A binder at this site has to handle two kinds of chemistry at once. One part is a helix with exposed methionine, isoleucine and phenylalanine side chains, and the other is a strand with backbone groups available for hydrogen bonding and charged residues nearby. The target was a DUF2007 domain-containing protein from Thermoplasmata, and the binder was a nanobody. All structures were predicted, and the effect of each mutation was judged from a computed assessment of the interface rather than measured.

Target sequence: MVYAIFRIEPSNAAKINDVLKDELANRQSVLTRDAGSLGMDGNALYFKVEGSEQGVERAAEILKENGGGVKMPESEAAAINRKIIEEEENAADGMGMIFG

Starting nanobody: QVQLVESGGGSVQAGGSLRLSCAASGNINSFLFMGWFRQGPGKEREGVASILIGRDRTYYTDSVKGRFTISQDNAKNTIYLQMNSLKPEDTAMYFCAGAVNFGPASSGIESFDYWGRGTQVTVSS

Here is the predicted structure of the unmutated complex.
Amino acid sequence: MVYAIFRIEPSNAAKINDVLKDELANRQSVLTRDAGSLGMDGNALYFKVEGSEQGVERAAEILKENGGGVKMPESEAAAINRKIIEEEENAADGMGMIFG
Amino acid sequence: QVQLVESGGGSVQAGGSLRLSCAASGNINSFLFMGWFRQGPGKEREGVASILIGRDRTYYTDSVKGRFTISQDNAKNTIYLQMNSLKPEDTAMYFCAGAVNFGPASSGIESFDYWGRGTQVTVSS
């Protein structure tokens, strides 16, 4: 499995919908986080697509064509991905304690 | 500003099934969690099921485990609650909810900031 992270300006958030409607890209794992939720400065959104190489590539093509976002370089994407994973694990622990 | 709209509620005999849907006006992938809560007559609102959006991690209250299934559909921007083997005790108003943040210090229902108006489920004996 591979992933990519795209920086999306808030004014372009609706353009993520083109990824969600595509039959190949919408079969991948997707999520969006704002900069604040990840403890980062600014107001950008970070859109993560994870799955097959073809599915991740398709998402990148769509966002390039519609001008919705910029694919992040590997090192920057890895740093953001670590923040996303940490958020998910902390939240999963809390949710498990509440629901059992 | 995301709005959540539930549908699929109704009346059913004990042992029957219903499927609830929660459609979002915005992308559900912006939520960390989405879930279903319910409030029965004379009772406080309680959690039923929750899903970590974009992951295959689900949570259920004990009284519904094995009978209810929460799921996500990205193409339809919707979550579902499949309710099987319904009991009169399941009678409640069912609410869809979403959380954009949920830390270890969160106290359950208070972490959910987005709520639908609810859909009624009534189970006759």

Residues are numbered sequentially along each chain, not by an antibody scheme. Each design added one mutation to the best design so far and was compared with it.

## Design 1: position 50

Changing the nanobody's Ser50 to Ile, in CDR2, increased predicted affinity. Both side chains lay against Met95 and Phe99 on the target helix, so the partners stayed the same. The likely gain was in the quality of the contact, since a branched hydrocarbon suits those greasy residues better than a small hydroxyl does. Ile50 was carried forward.

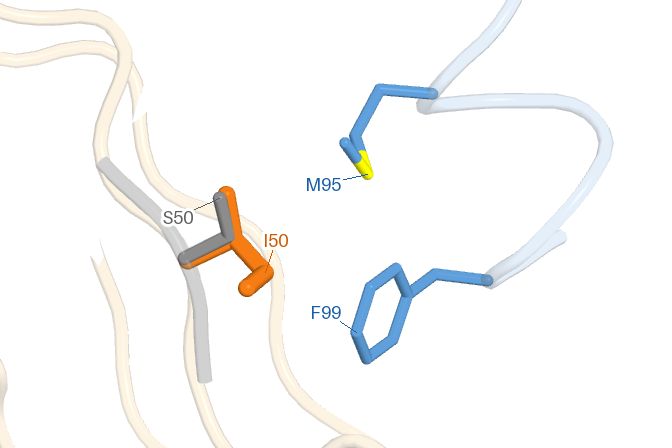
Ser50 to Ile beside target Met95 and Phe99, with the old side chain gray, the new one orange and target residues blue. Here and below, any dashes link polar atoms that lie close in one sampled model; the description keeps to bonds found in a majority of the models.

## Design 2: position 102

With Phe102 to Ile in CDR3, predicted affinity decreased. The ring had spanned the target's Ala91, Gly94, Met95 and Ile98, whereas isoleucine reached only Ala91. Alanine and glycine leave a shallow stretch on a helix, which a broad, flat ring probably covers better. Phe102 stayed.

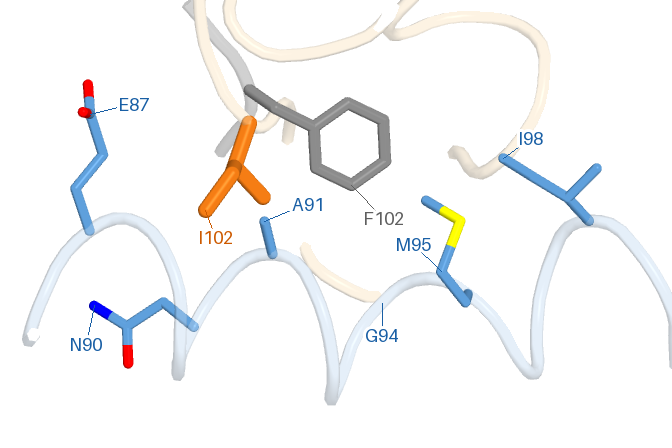
Phe102 to Ile, with target Ala91, Gly94, Met95 and Ile98 among the residues drawn.

## Design 3: position 29

Asn29 to Thr, in CDR1, left predicted affinity about the same. Threonine kept the backbone pairing with target Thr32 and the contact with Leu31, traded Val30 for Leu20, and added another hydrogen bond to Thr32. The preserved backbone pairing may have mattered more than either side chain. The mutation was not kept.

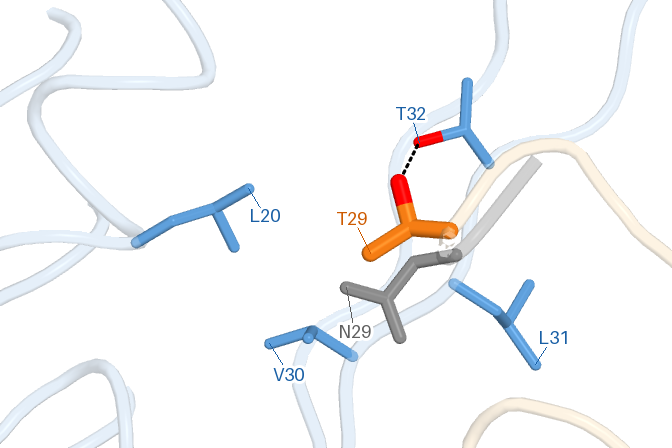
Asn29 to Thr beside target Leu20, Val30, Leu31 and Thr32.

## Design 4: position 102

Predicted affinity decreased with Phe102 to Thr. This small, polar residue made no lasting contact with the target helix that the ring had covered, and the nanobody's Phe112 shifted from target Met95 to Ile98. Since the nonpolar isoleucine had also fallen short, the position seemed to need size and shape as well as hydrophobicity. Phe102 was retained.

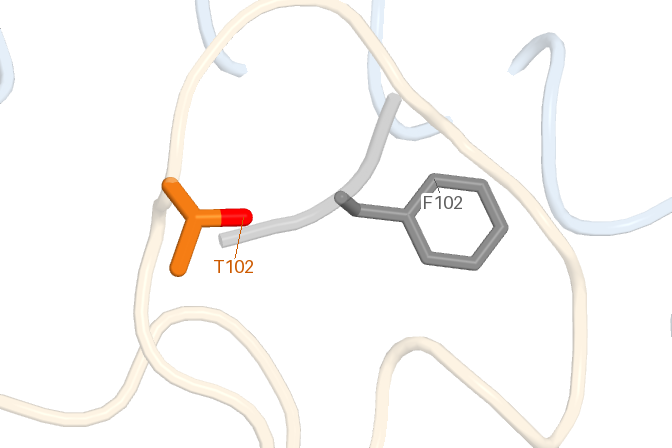
Phe102 to Thr, with the old binder laid onto the new pose and no target residue close enough to draw.

## Design 5: position 54

Gly54 to Ser, in CDR2, brought an increase in predicted affinity. Glycine had offered only a backbone hydrogen bond to target Ser29. Serine kept it, touched Leu31 and hydrogen-bonded to Glu88, bridging the target's strand and helix.

Elsewhere, the backbones of nanobody Ser30 and Val100 gained hydrogen bonds to target Arg33, so some of the benefit may have come from the loops settling differently. Ser54 joined Ile50 in the best design so far.

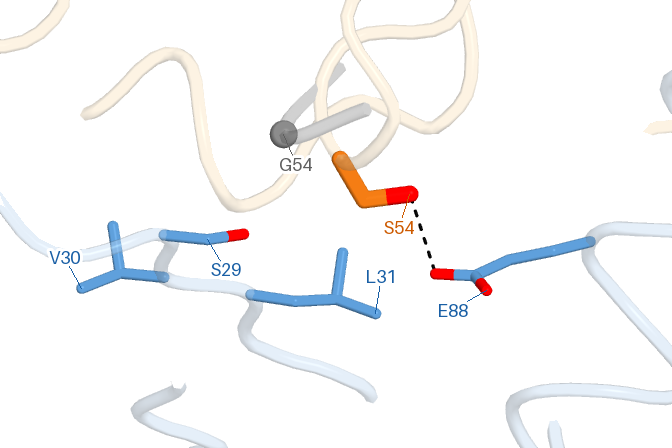
Gly54 to Ser among target Ser29, Val30, Leu31 and Glu88.

## Design 6: position 33

Phe33 to Gly, in CDR1, increased predicted affinity by a large margin. The ring had touched target Ala91 and Met95, while glycine made no steady contact of its own. However, the nanobody's Leu32 left Ala91 and gained target Leu31 and Arg33, and framework Phe37 now reached target Ile98.

One reading is that the ring had been propping the surfaces apart, though added loop flexibility could also have helped. A residue can touch the target and still obstruct a better fit. Gly33 was carried forward.

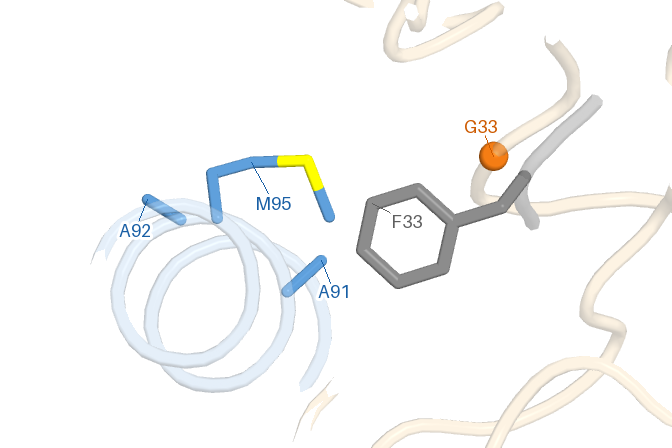
Phe33 to Gly near target Ala91, Ala92 and Met95.

## Design 7: position 32

A large decrease in predicted affinity followed Leu32 to Arg in CDR1. Leucine had nestled against the target's Leu31, Arg33 and Glu87. The mutant could not be placed reliably on the target, so its contacts are unknown. A long, positive side chain may have been hard to fit beside Arg33, even with acidic residues nearby. Leu32 stayed.

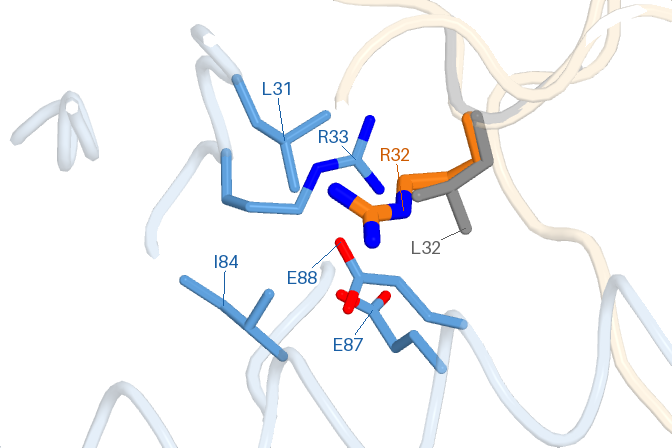
Leu32 to Arg, with the variant laid onto the earlier design's pose near target Leu31, Arg33, Ile84, Glu87 and Glu88.

## Design 8: position 112

Predicted affinity decreased sharply when Phe112 was changed to Ile in CDR3. The ring had rested on target Met95 and Ile98, and the shorter isoleucine held on to neither. The nanobody's Phe102 also lost its contacts with target Asn90, suggesting that the disturbance spread through the loop. The mutation was discarded.

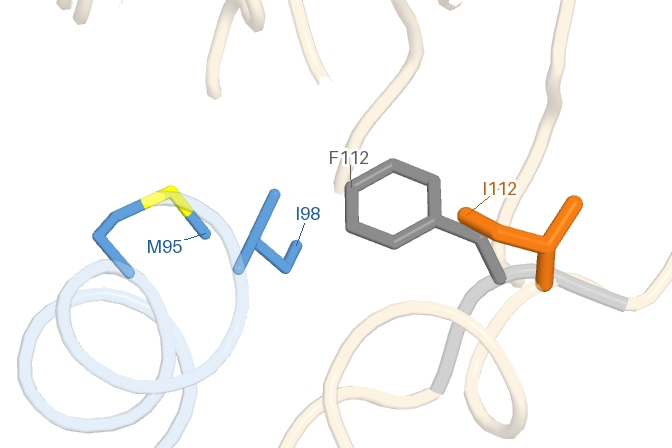
Phe112 to Ile beside target Met95 and Ile98.

## Design 9: position 30

Ser30 to Phe, in CDR1, made no appreciable difference to predicted affinity. The backbone hydrogen bond to target Arg33 survived, and the ring added contacts with Thr32 and Leu45. The contacts do not explain why the extra coverage earned nothing. Ser30 remained.

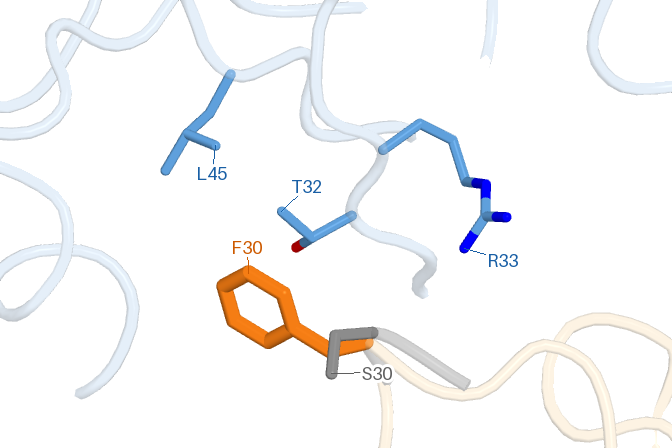
Ser30 to Phe near target Thr32, Arg33 and Leu45.

## Design 10: position 59

After Tyr59 to Gly in CDR2, predicted affinity was essentially unchanged. Tyrosine had lain against target Met95 and Phe99, which glycine only grazed. The nanobody's Arg57 picked up Met95, and Ile50 already covered both residues, which may have made this ring dispensable. With no gain from removing it, Tyr59 stayed.

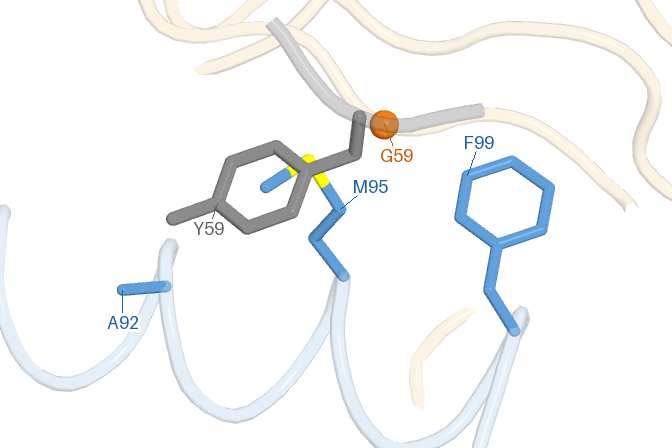
Tyr59 to Gly near target Ala92, Met95 and Phe99.

## Design 11: position 106

Predicted affinity held steady with Ser106 to Met in CDR3. Serine only brushed target Met97, and methionine did no more despite its length. A hydrophobic side chain presumably offers little unless it becomes buried. The mutation was not kept.

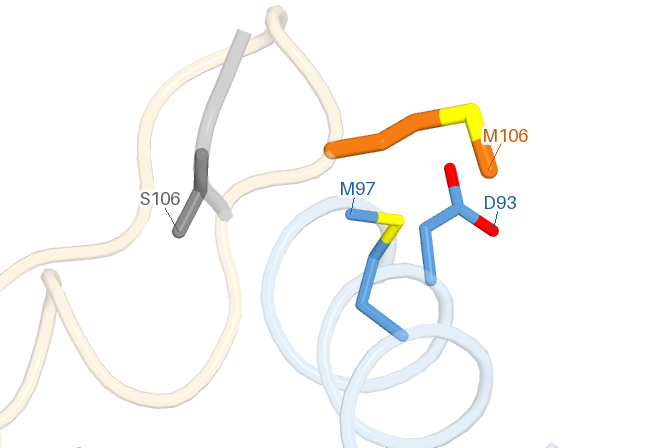
Ser106 to Met near target Asp93 and Met97.

## Design 12: position 107

Ser107 to Arg, also in CDR3, had little effect on predicted affinity. Either residue made only glancing contact with target Met97, and arginine formed no salt bridge. This stretch of the loop appeared to lie at the rim of the interface, where a charge can stay in water. Ser107 was retained.

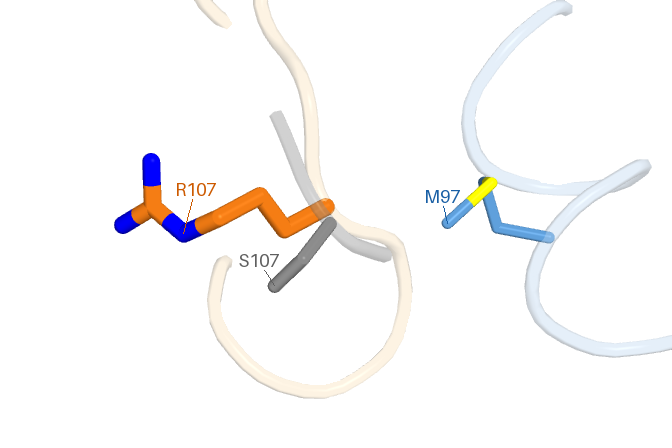
Ser107 to Arg near target Met97.

## Design 13: position 100

Changing Val100 to Ile in CDR3 gave much the same predicted affinity. Both residues hydrogen-bonded to target Arg33 through their backbone, and the extra carbon found no new partner. A similar side chain would be expected to leave such a bond intact. Val100 stayed.

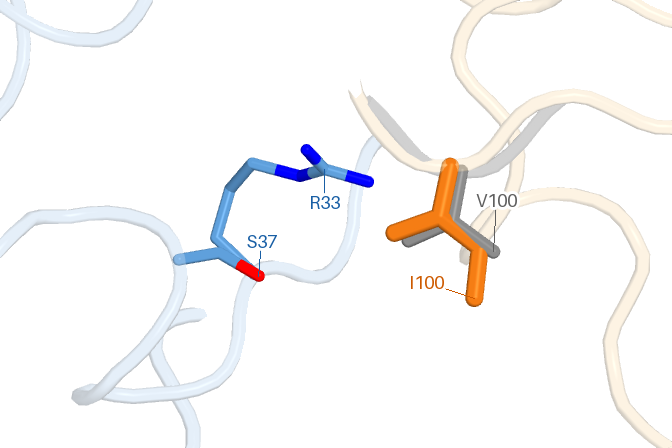
Val100 to Ile near target Arg33 and Ser37.

## Design 14: position 50

Ile50 to Leu produced no clear change in predicted affinity. Isoleucine by now touched target Met95, Ile98 and Phe99, and leucine reached the same residues. Together with the earlier gain over serine, this suggested that a medium-sized hydrophobic group mattered more than its exact branching. Ile50 was kept.

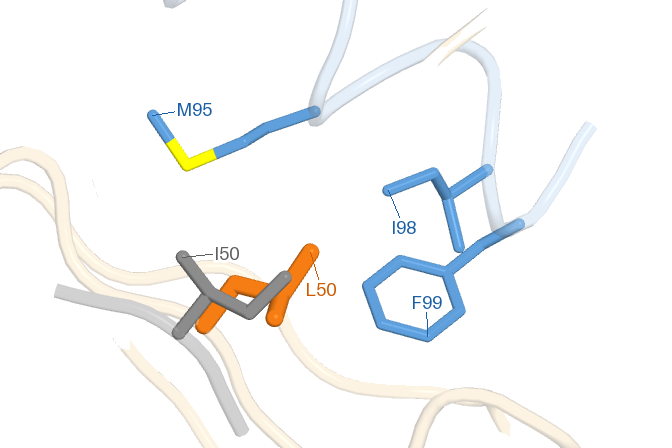
Ile50 to Leu against target Met95, Ile98 and Phe99.

## Design 15: position 112

With Phe112 to Leu, predicted affinity decreased steeply. Leucine lost target Met95 and scarcely reached Ile98, while nanobody Phe102 lost its backbone hydrogen bond to target Asn90. Isoleucine and leucine had both fared badly here, so the reach and breadth of the ring were probably what counted. Phe112 remained.

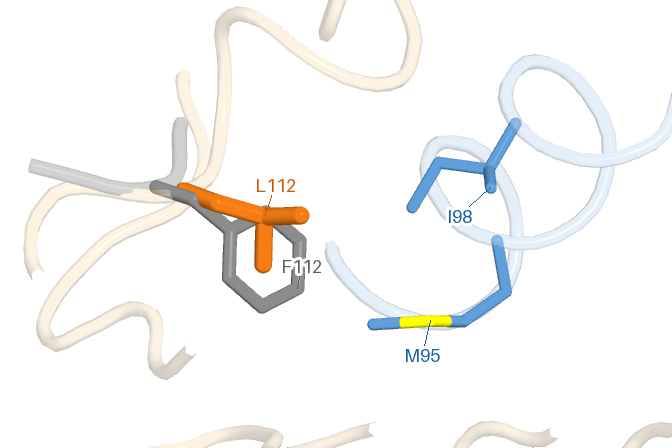
Phe112 to Leu beside target Met95 and Ile98.

## Design 16: position 52

Leu52 to Ile, in CDR2, left predicted affinity roughly level. Leucine had touched target Ala91, Ala92 and Met95, and isoleucine kept only Met95. The nanobody's Leu32 gained target Ala91 and Glu88 while letting go of Arg33, which may have offset the loss. Leu52 stayed.

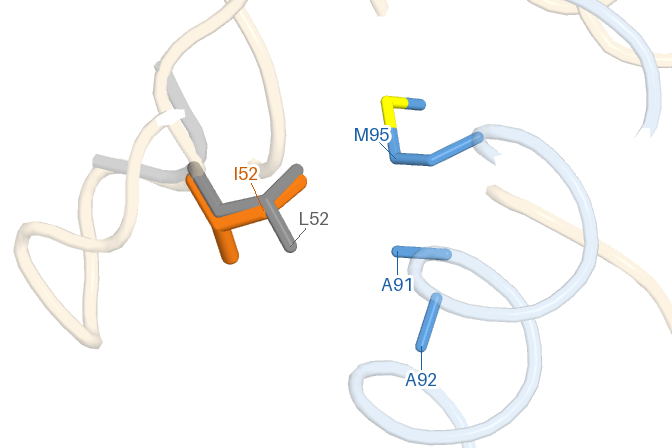
Leu52 to Ile near target Ala91, Ala92 and Met95.

## Design 17: position 54

Ser54 to Ile caused a large decrease in predicted affinity. Isoleucine kept the backbone hydrogen bond to target Ser29 and pressed against Ser29, Val30, Leu31, Lys48 and Glu88, but it could not replace serine's hydrogen bond to Glu88. Glycine had lacked that bond too, so the size of the drop probably also reflected nonpolar bulk crowding charged groups. Ser54 was retained.

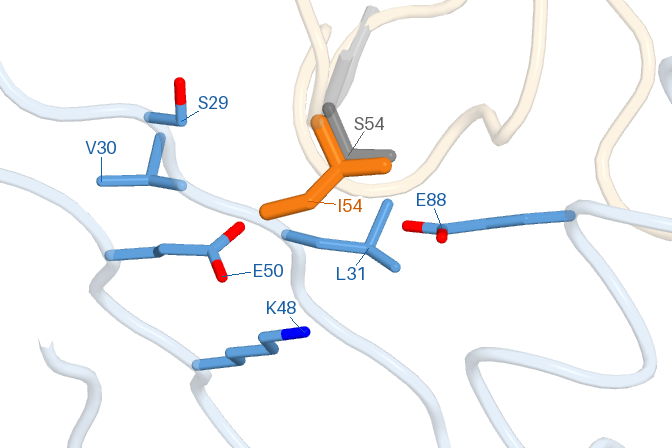
Ser54 to Ile among target Ser29, Val30, Leu31, Lys48, Glu50 and Glu88.

## What this target wants from a binder

The best design overall was design 6, which combined Ser50 to Ile, Gly54 to Ser and Phe33 to Gly. Its predicted affinity was far higher than that of the starting nanobody, and its interface was modelled with confidence.

Final nanobody: QVQLVESGGGSVQAGGSLRLSCAASGNINSFLGMGWFRQGPGKEREGVAIILISRDRTYYTDSVKGRFTISQDNAKNTIYLQMNSLKPEDTAMYFCAGAVNFGPASSGIESFDYWGRGTQVTVSS

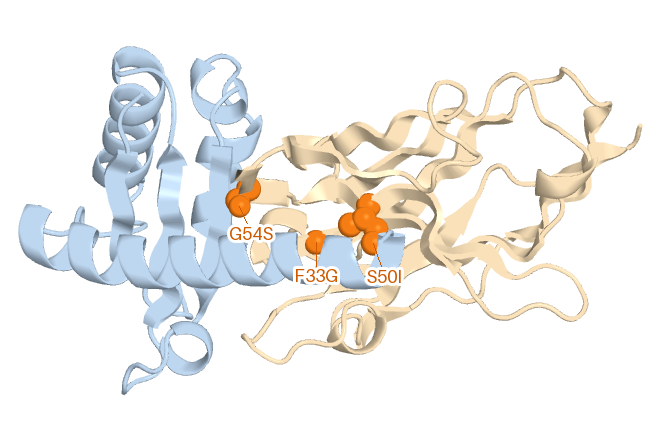
The final complex, with the target pale blue, the binder pale orange and the side chains that differ from the start as orange spheres.

On the target helix, the predictions favored hydrophobic cover around Ala91, Met95, Ile98 and Phe99. That meant keeping the nanobody's rings at 102 and especially 112, with isoleucine or leucine at 50 and 52. They also favored glycine over phenylalanine at 33, apparently to let the neighboring residues settle against the target.

Along the target strand, the final model relied on backbone hydrogen bonds from nanobody positions 29, 30, 54 and 100 to Ser29, Thr32 and Arg33. The predictions favored leucine over arginine at 32 and a small hydroxyl at 54 facing target Glu88, which also formed a salt bridge with nanobody Arg55.

The changes to avoid, by these predictions, were smaller side chains at 102 or 112, a positive charge at 32 and hydrophobic bulk at 54. The substitutions tried at 29, 30, 59, 100, 106 and 107 made little difference. Throughout, how well a side chain suited its surroundings was a better guide to predicted affinity than how many target residues it touched.